Interviewer: The target is a glutathione S-transferase family protein from Pseudomonadota: MLKIWGRITSSNVQKVLWCCAELGIEYERVDLGGPFGGNRDPEYLAMNPNGRVPTISDDGLILWESNTICRYLAATRQGERLYPGAPAARANVERWMDWQLSASGPPMASLLGMLVRARPAQRDQAAIEAARLQALSAWTILEEELADRPYLAGSELTLAEIALGTMVYRWHAFPIERPPLRNLKAWYERMRERPGFRTHIEIPIT

The starting nanobody, numbered sequentially, is: QVQLVESGGGLVQAGGSLRLSCAASGSLANVNILGWYRQAPGKQRELVAAIINGKLTDYADSVKGRFTLSRDNAKNTVYLQMNSLKPEDTAVYYCNVIDGNEYWGQGTQVTVSS

Predicted complex (target, then binder):
């Protein structure tokens, strides 16, 4: 039985839960981190020295890093469509997963901190605008990449979408001005048609 | 490291126009974000206009139709043409570049008298 530690409101936990839904994987999930605490307990740190979520256990294998977990689950659960085996096709998916960590993630995390977690009176409007523009710079790259295909790696949903789903949901849910990016919007609406996305990604932001 | 120098500020009557310039010490051709912020007395700094990835231009609602952002890549300069100026446009205007790191100019004062 796959076991998953992490609160459902964590963007990185959401990647794993959506990945499981796409693969039809059954699991046991334990609330941990954020308001639940426990992520600094010695027993948890023995599994995940970063003290962060998610962590999984799969037949005695303990694994952390949400993108690595998604690749592992796809590779071990007949998930070739999500994570192709051929090196060129695999690299095409993996670059977007890495890009999520390095490019889209940081400005989106800044927006979360300032728009959702900070008190309204303490919000730095210029910093919010800078983060919004940085996120928009990243999304404009996706806008161009999506001009002639429905998904980032081609004709099928892959781990590229799994890695970015929460980010694009939050982009459309945050109380911010969004210049129109038609291909990005259509891409987002395609993901919204998936039951796993609706269940695990489209939830209140905290 | 990029240095930014604003110019073109000053005193103008309501309904008038000003053209702000921001000269950069390096190339602006491929910067991610390039634009203008302003800060009025007693208020937080706010976005006025920005060019994103050299293609998308975003304007604050309060200035749409009156202000035009443009650039001259050969001169490494960005411009803000401000028309139909109002007293509420009175502020210090700052040039901003984000290209991995964030850079700010020292600002130029714009004062609009009624």
């Amino acid at each position: 039985m796959l076991k998953i530690w992490g609160r459902i409101t964590s963007s990185n936990v959401q990647k794993v839960l959506w990945c499981c839904a796409e693969l039809g994987i059954e699991y046991e999930r334990v609330d941990l981190g954020g308001p639940f605490g426990g992520n600094r307990d010695p027993e948890y740190l023995a599994m995940n020295p970063n003290g962060r979520v998610p962590t999984i256990s799969d037949d005695g294998l303990i694994l952390w890093e949400s993108n690595t977990i998604c690749r592992y689950l796809a590779a071990t659960r007949q998930g070739e469509r999500l994570y192709p085996g051929a090196p060129a096709a695999r690299a095409n998916v993996e670059r977007w997963m890495d890009w999520q960590l390095s490019a889209s993630g940081p400005p989106m995390a800044s927006l979360l901190g300032m728009l959702v977690r900070a008190r309204p009176a303490q919000r730095d409007q210029a910093a919010i605008e800078a983060a919004r523009l940085q996120a928009l710079s990243a999304w404009t790259i996706l806008e161009e990449e999506l001009a002639d295909r429905p998904y980032l790696a081609g004709s099928e949903l892959t781990l590229a979408e799994i890695a970015l789903g929460t980010m694009v949901y939050r982009w459309h849910a945050f109380p911010i001005e969004r210049p129109p990016l038609r291909n990005l919007k259509a891409w987002y609406e395609r993901m919204r048609e998936r039951p796993g996305f609706r269940t695990h990604i489209e939830i209140p932001i905290t | 490291q990029v240095q930014l120098v604003e110019s073109g500020g000053g005193l103008v009557q309501a309904g008038g126009s000003l053209r702000l310039s921001c000269a950069a010490s390096g190339s602006l051709a491929n910067v991610n974000i390039l634009g203008w912020y302003r800060q009025a007395p007693g208020k937080q700094r706010e976005l006025v206009a920005a060019i994103i990835n050299g293609k998308l231009t975003d304007y604050a609602d309060s200035v749409k139709g009156r202000f035009t952002l443009s650039r001259d890549n050969a001169k490494n300069t960005v411009y803000l043409q401000m028309n139909s100026l109002k007293p509420e446009d009175t502020a210090v205007y700052y040039c901003n570049v984000i290209d991995g790191n964030e850079y700010w100019g020292q600002g130029t004062q714009v004062t609009v008298s009624s």

Designer: All structures and binding effects here are computed, not measured.

Interviewer: The first step is I33N, in CDR1, where the binder's Ile33 rests against the target's Leu133, Gln134 and Ser137. Is it a gain-of-affinity mutation?

Designer: No, predicted affinity falls sharply, and no reliable binding pose emerges. A polar amide probably cannot replace isoleucine's hydrophobic contact with this helix.

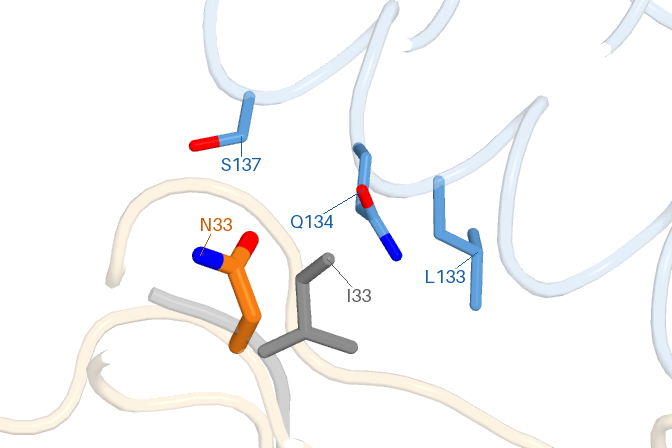
I33N overlaid on the earlier pose, with the old side chain gray, the new one orange, and target Leu133, Gln134 and Ser137 blue. Throughout, dashed lines are the polar contacts of just the one model drawn; a bond that most other predictions lack is treated as absent in the text.

Interviewer: In CDR2, Asn53 hydrogen-bonds to the side chain and backbone of target Ser137. Would N53H hurt the binder's grip?

Designer: Yes, predicted binding is much weaker. Histidine keeps both bonds, so the contacts don't explain the loss.

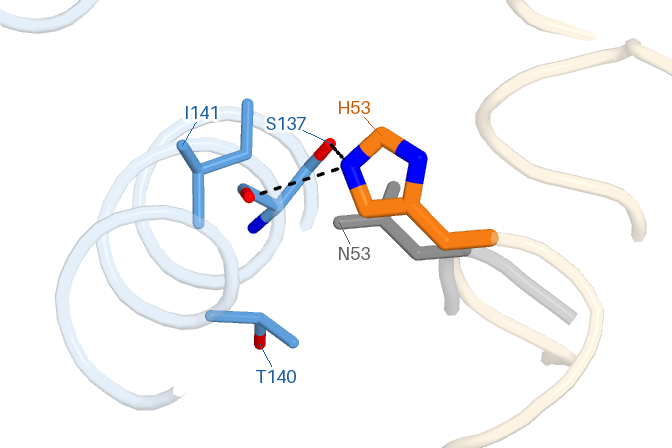
N53H beside target Ser137, Thr140 and Ile141.

Interviewer: Does N53Q, at the same position, strengthen or weaken the complex?

Designer: It is predicted to weaken it. Glutamine reaches target Thr140 but loses the bond to Ser137's backbone, perhaps because its amide sits one carbon farther out.

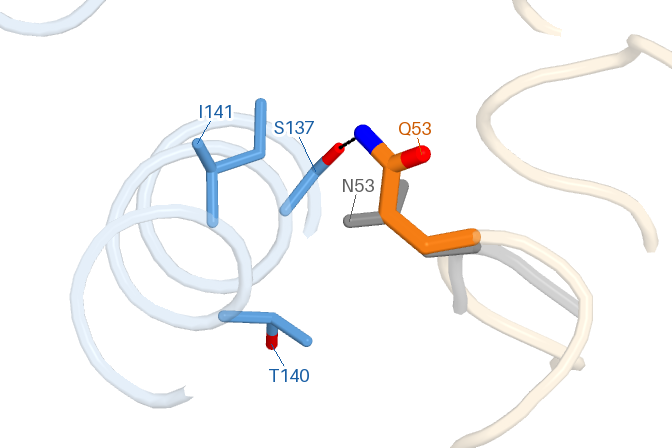
N53Q beside target Ser137, Thr140 and Ile141.

Interviewer: Next come N32P and D58I together. Asn32, in CDR1, grazes target Ser137. Asp58, in CDR2, salt-bridges target Arg132 but lies near the like-charged Glu129. The pair would impair recognition. True?

Designer: Not true; predicted recognition improves, making this the best design so far. Pro32 remains peripheral, while Ile58 meets target Leu133, Leu136 and Pro179. Hydrophobic contact and less repulsion may outweigh the lost salt bridge, though proline could also help by stiffening its loop. Neither mutation can take sole credit.

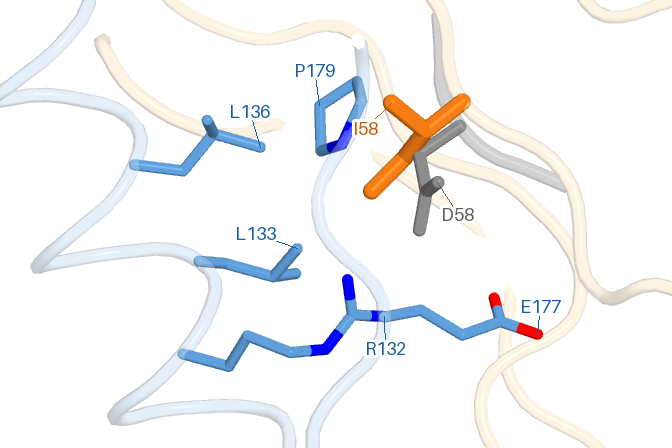
D58I among target Arg132, Leu133, Leu136 and Pro179.

Interviewer: Ile52, in CDR2, lies against target Leu133, Leu136 and Ser137. Does I52V gain affinity?

Designer: Yes, predicted affinity improves, and Val52 joins the best design so far. It keeps Leu136 and Ser137 but gives up Leu133, while the binder's Tyr37 regains a contact with target Ala126 lost in the previous step. The smaller side chain may let the surfaces settle together better.

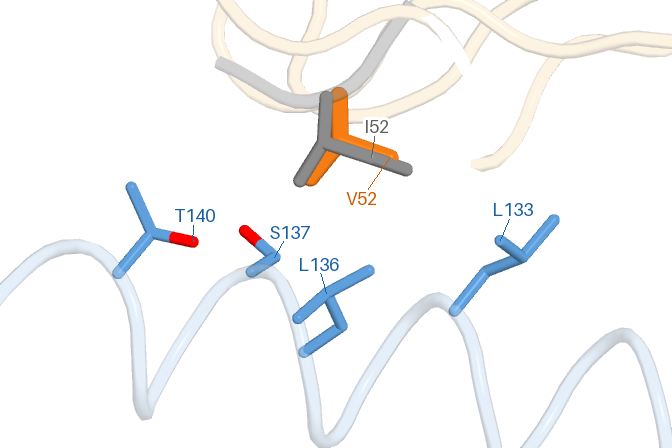
I52V beside target Leu133, Leu136 and Ser137.

Interviewer: Would N53Y, replacing the asparagine bonded to target Ser137, loosen the grip?

Designer: Yes, considerably, in the prediction. Tyrosine leans on target Thr140 and Ile141, but both Ser137 bonds disappear, and the ring apparently cannot compensate.

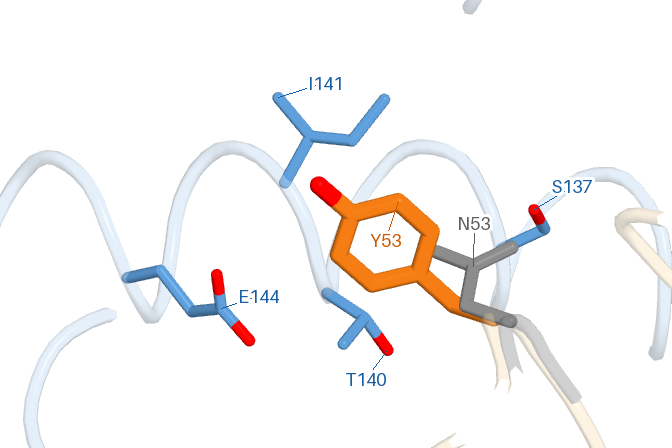
N53Y beside target Ser137, Thr140 and Ile141.

Interviewer: Val52 touches target Leu136 and Ser137, and Asn53 bonds to that serine. Do V52K and N53K together strengthen or weaken the complex?

Designer: They weaken the modelled complex severely, leaving no dependable pose. Two long, charged side chains probably suit this uncharged patch poorly, though their effects can't be separated.

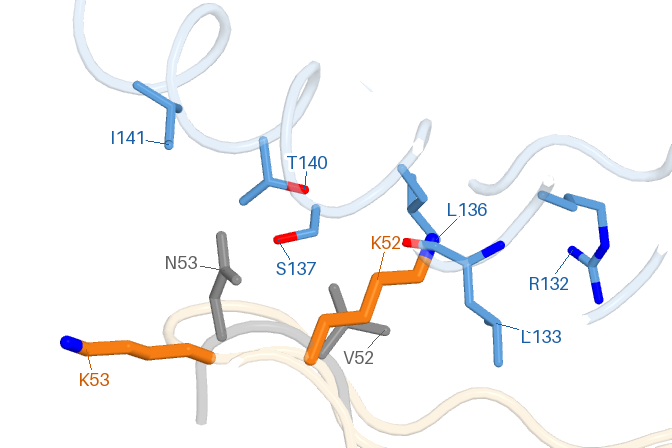
V52K and N53K overlaid on the earlier pose, near target Leu133, Leu136, Ser137 and Thr140.

Interviewer: Replacing those same two residues through V52W and N53Y would impair recognition. True?

Designer: True, predicted recognition suffers badly, with no convincing pose. The rings may crowd the helix, but N53Y is already costly alone, so tryptophan's share is unclear.

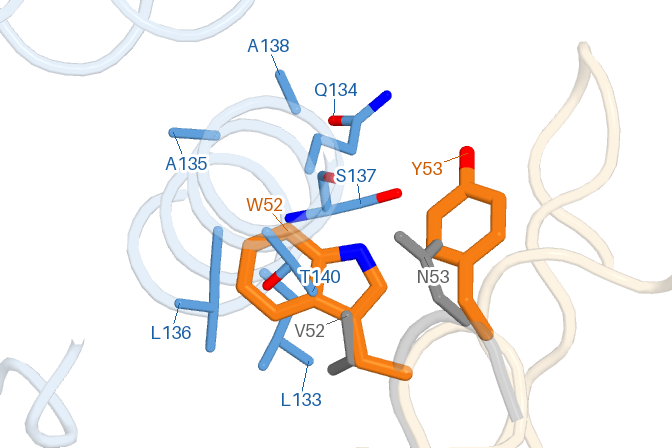
V52W and N53Y overlaid on the earlier pose, near target Leu133, Leu136, Ser137 and Thr140.

Interviewer: And V52I with N53Q, again at the pair facing target Ser137: does that raise affinity?

Designer: No, computed affinity drops steeply. Ile52 recovers target Leu133, and Gln53 reaches Thr140 and Ile141, but the bond to Ser137's backbone is missing. Each residue also fares worse in its separate comparison, so fit seems to matter more than extra contact.

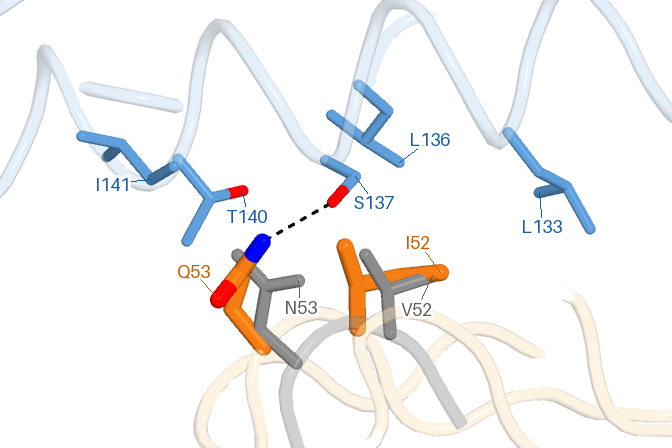
V52I and N53Q near target Leu133, Ser137, Thr140 and Ile141.

Interviewer: Lys55, in CDR2, forms a salt bridge with target Glu144. Would K55R hurt the grip?

Designer: No, predicted binding holds about steady. Arginine keeps the bridge and adds some packing against Glu144, suggesting either positive side chain serves. Lys55 stays.

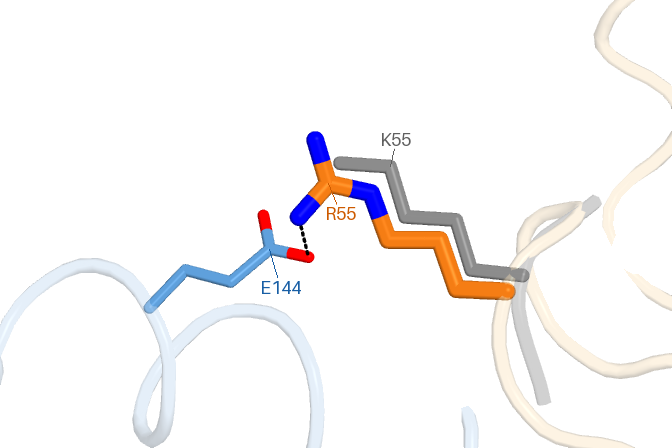
K55R beside target Glu144.

Interviewer: Now N53Y comes with E102Y. Asn53 bonds to target Ser137, while Glu102, in CDR3, only brushes target Ala130. Stronger complex or weaker?

Designer: Much weaker, by prediction. Tyr102 settles against Ala130, but Tyr53 touches only Ile141. Losing the Ser137 bonds could account for the result, so it says little about Tyr102.

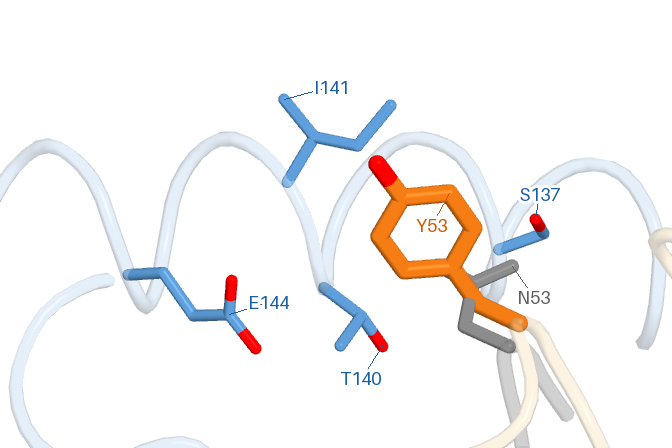
N53Y near target Ser137, Thr140 and Ile141.

Interviewer: E102Q alone, at that glancing contact with target Ala130, would impair recognition. True?

Designer: Not true; recognition is predicted to improve, and this becomes the best design so far. Gln102 still hardly reaches Ala130, so the contacts offer no explanation. Removing the negative charge may help.

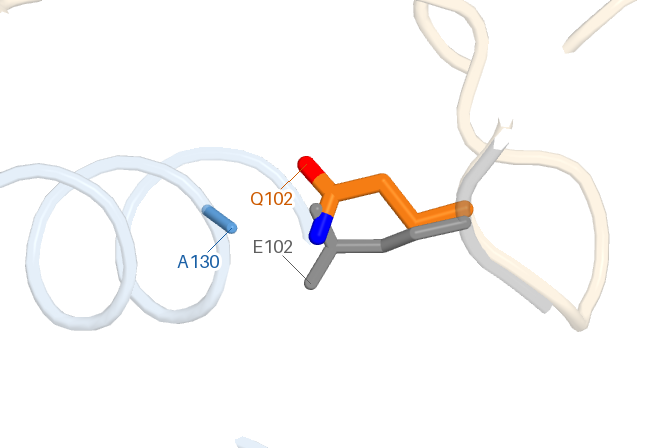
E102Q near target Ala130.

Interviewer: Ile58 now sits against target Leu136 and Pro179. Is I58L an affinity gain?

Designer: No, predicted affinity is essentially unchanged. Leucine touches the same two residues, so this patch seems to accept either shape. Ile58 is retained.

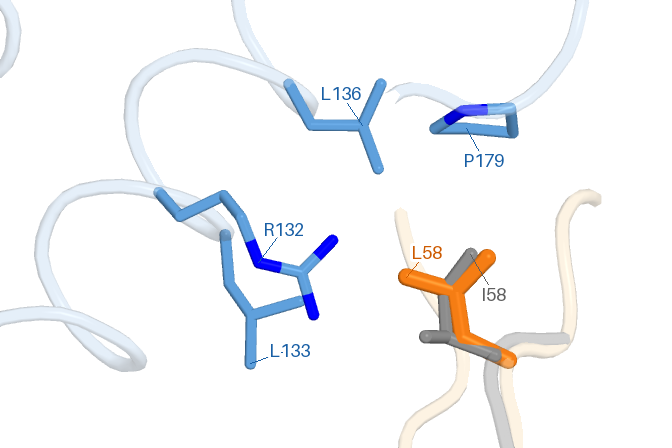
I58L beside target Leu136 and Pro179.

Interviewer: Val52 contacts target Leu136 and Ser137, and Leu56, also in CDR2, contacts Leu136 and Pro179. Would V52I with L56K hurt the grip?

Designer: Yes, modelled binding is far weaker. Ile52 again adds target Leu133, while Lys56 leaves Leu136 and lies along Pro179 and Leu181. A charge on that hydrophobic surface is plausibly costly, but undoing Val52 may contribute too.

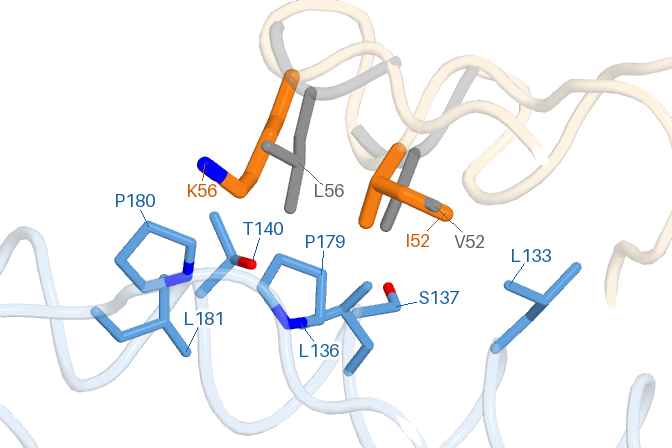
V52I and L56K among target Leu133, Leu136, Pro179 and Leu181.

Interviewer: Ile33 meets target Leu133, Gln134 and Ser137, and Leu56 meets Leu136 and Pro179. Do I33L and L56F strengthen or weaken the complex?

Designer: Together they are predicted to weaken it greatly. Leu33 loses Ser137, and Phe56 trades Leu136 for Thr140 and Leu181. The binder's Tyr37, Gln44 and Ala50 also lose contacts. Both replacements are hydrophobic, so shape is the likely problem, at either position or both.

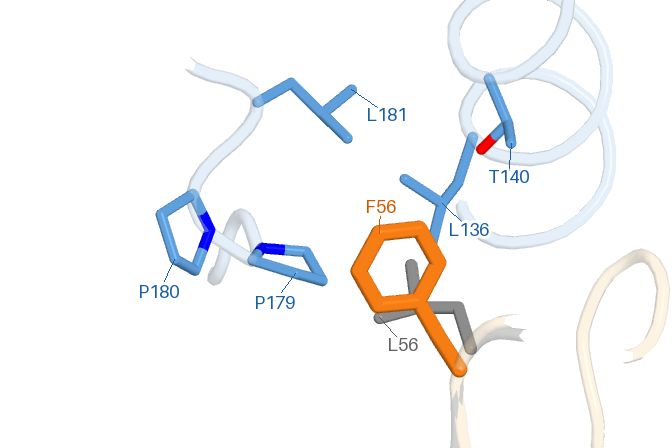
L56F among target Leu136, Thr140, Pro179 and Leu181.

Interviewer: I33Y, replacing the isoleucine against target Leu133, Gln134 and Ser137, would impair recognition. True?

Designer: True, the predicted loss is large, and no trustworthy pose remains. Tyrosine is probably too bulky. Taken with the asparagine result, this suggests the site needs a compact hydrophobic residue.

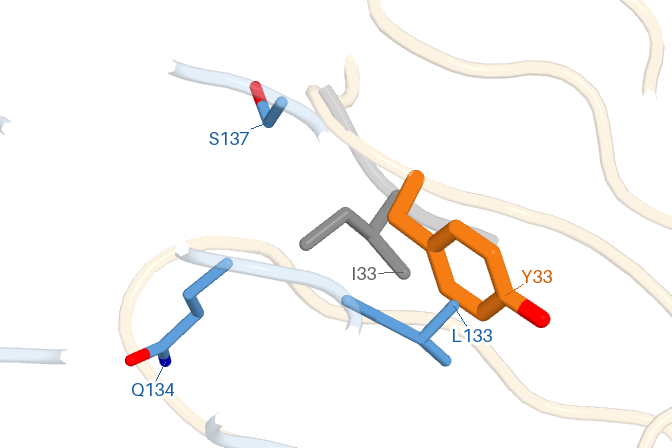
I33Y overlaid on the earlier pose, beside target Leu133, Gln134 and Ser137.

Interviewer: Which design is best overall?

Designer: The one carrying N32P, I52V, D58I and E102Q, with a confidently modelled interface and far better predicted binding than the start: QVQLVESGGGLVQAGGSLRLSCAASGSLANVPILGWYRQAPGKQRELVAAIVNGKLTIYADSVKGRFTLSRDNAKNTVYLQMNSLKPEDTAVYYCNVIDGNQYWGQGTQVTVSS

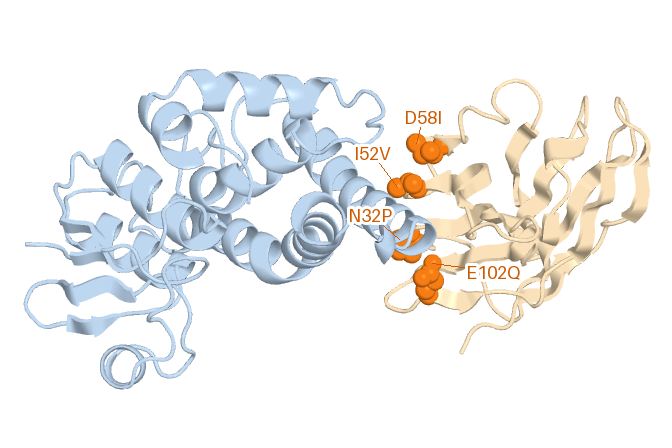
The whole final complex, with the target pale blue, the binder pale orange and the changed side chains as orange spheres.

Interviewer: What does this target want from a binder?

Designer: The predictions favor compact hydrophobic side chains against its helix around Leu133, Leu136 and Ser137 and the nearby loop at Pro179. On the binder, that means isoleucine at 33, valine at 52, leucine at 56, and isoleucine or leucine at 58. They favor Asn53, which in the final model bonds to target Ser137 and Thr140, and a positive residue at 55 facing Glu144. Glutamine is preferred to glutamate at 102, and Pro32 comes along without its own contribution being established.

The binder's Tyr37, Gln44, Leu47, Ala50 and Ile98 hold the target stretch from Arg123 to Gln134, and Lys64 pairs with Glu177, though no step varies them.

The predictions argue against a polar or aromatic residue at 33 and against enlarging Asn53. Lysines or aromatic rings at 52 and 56 also look unfavorable, although they appear only alongside other mutations.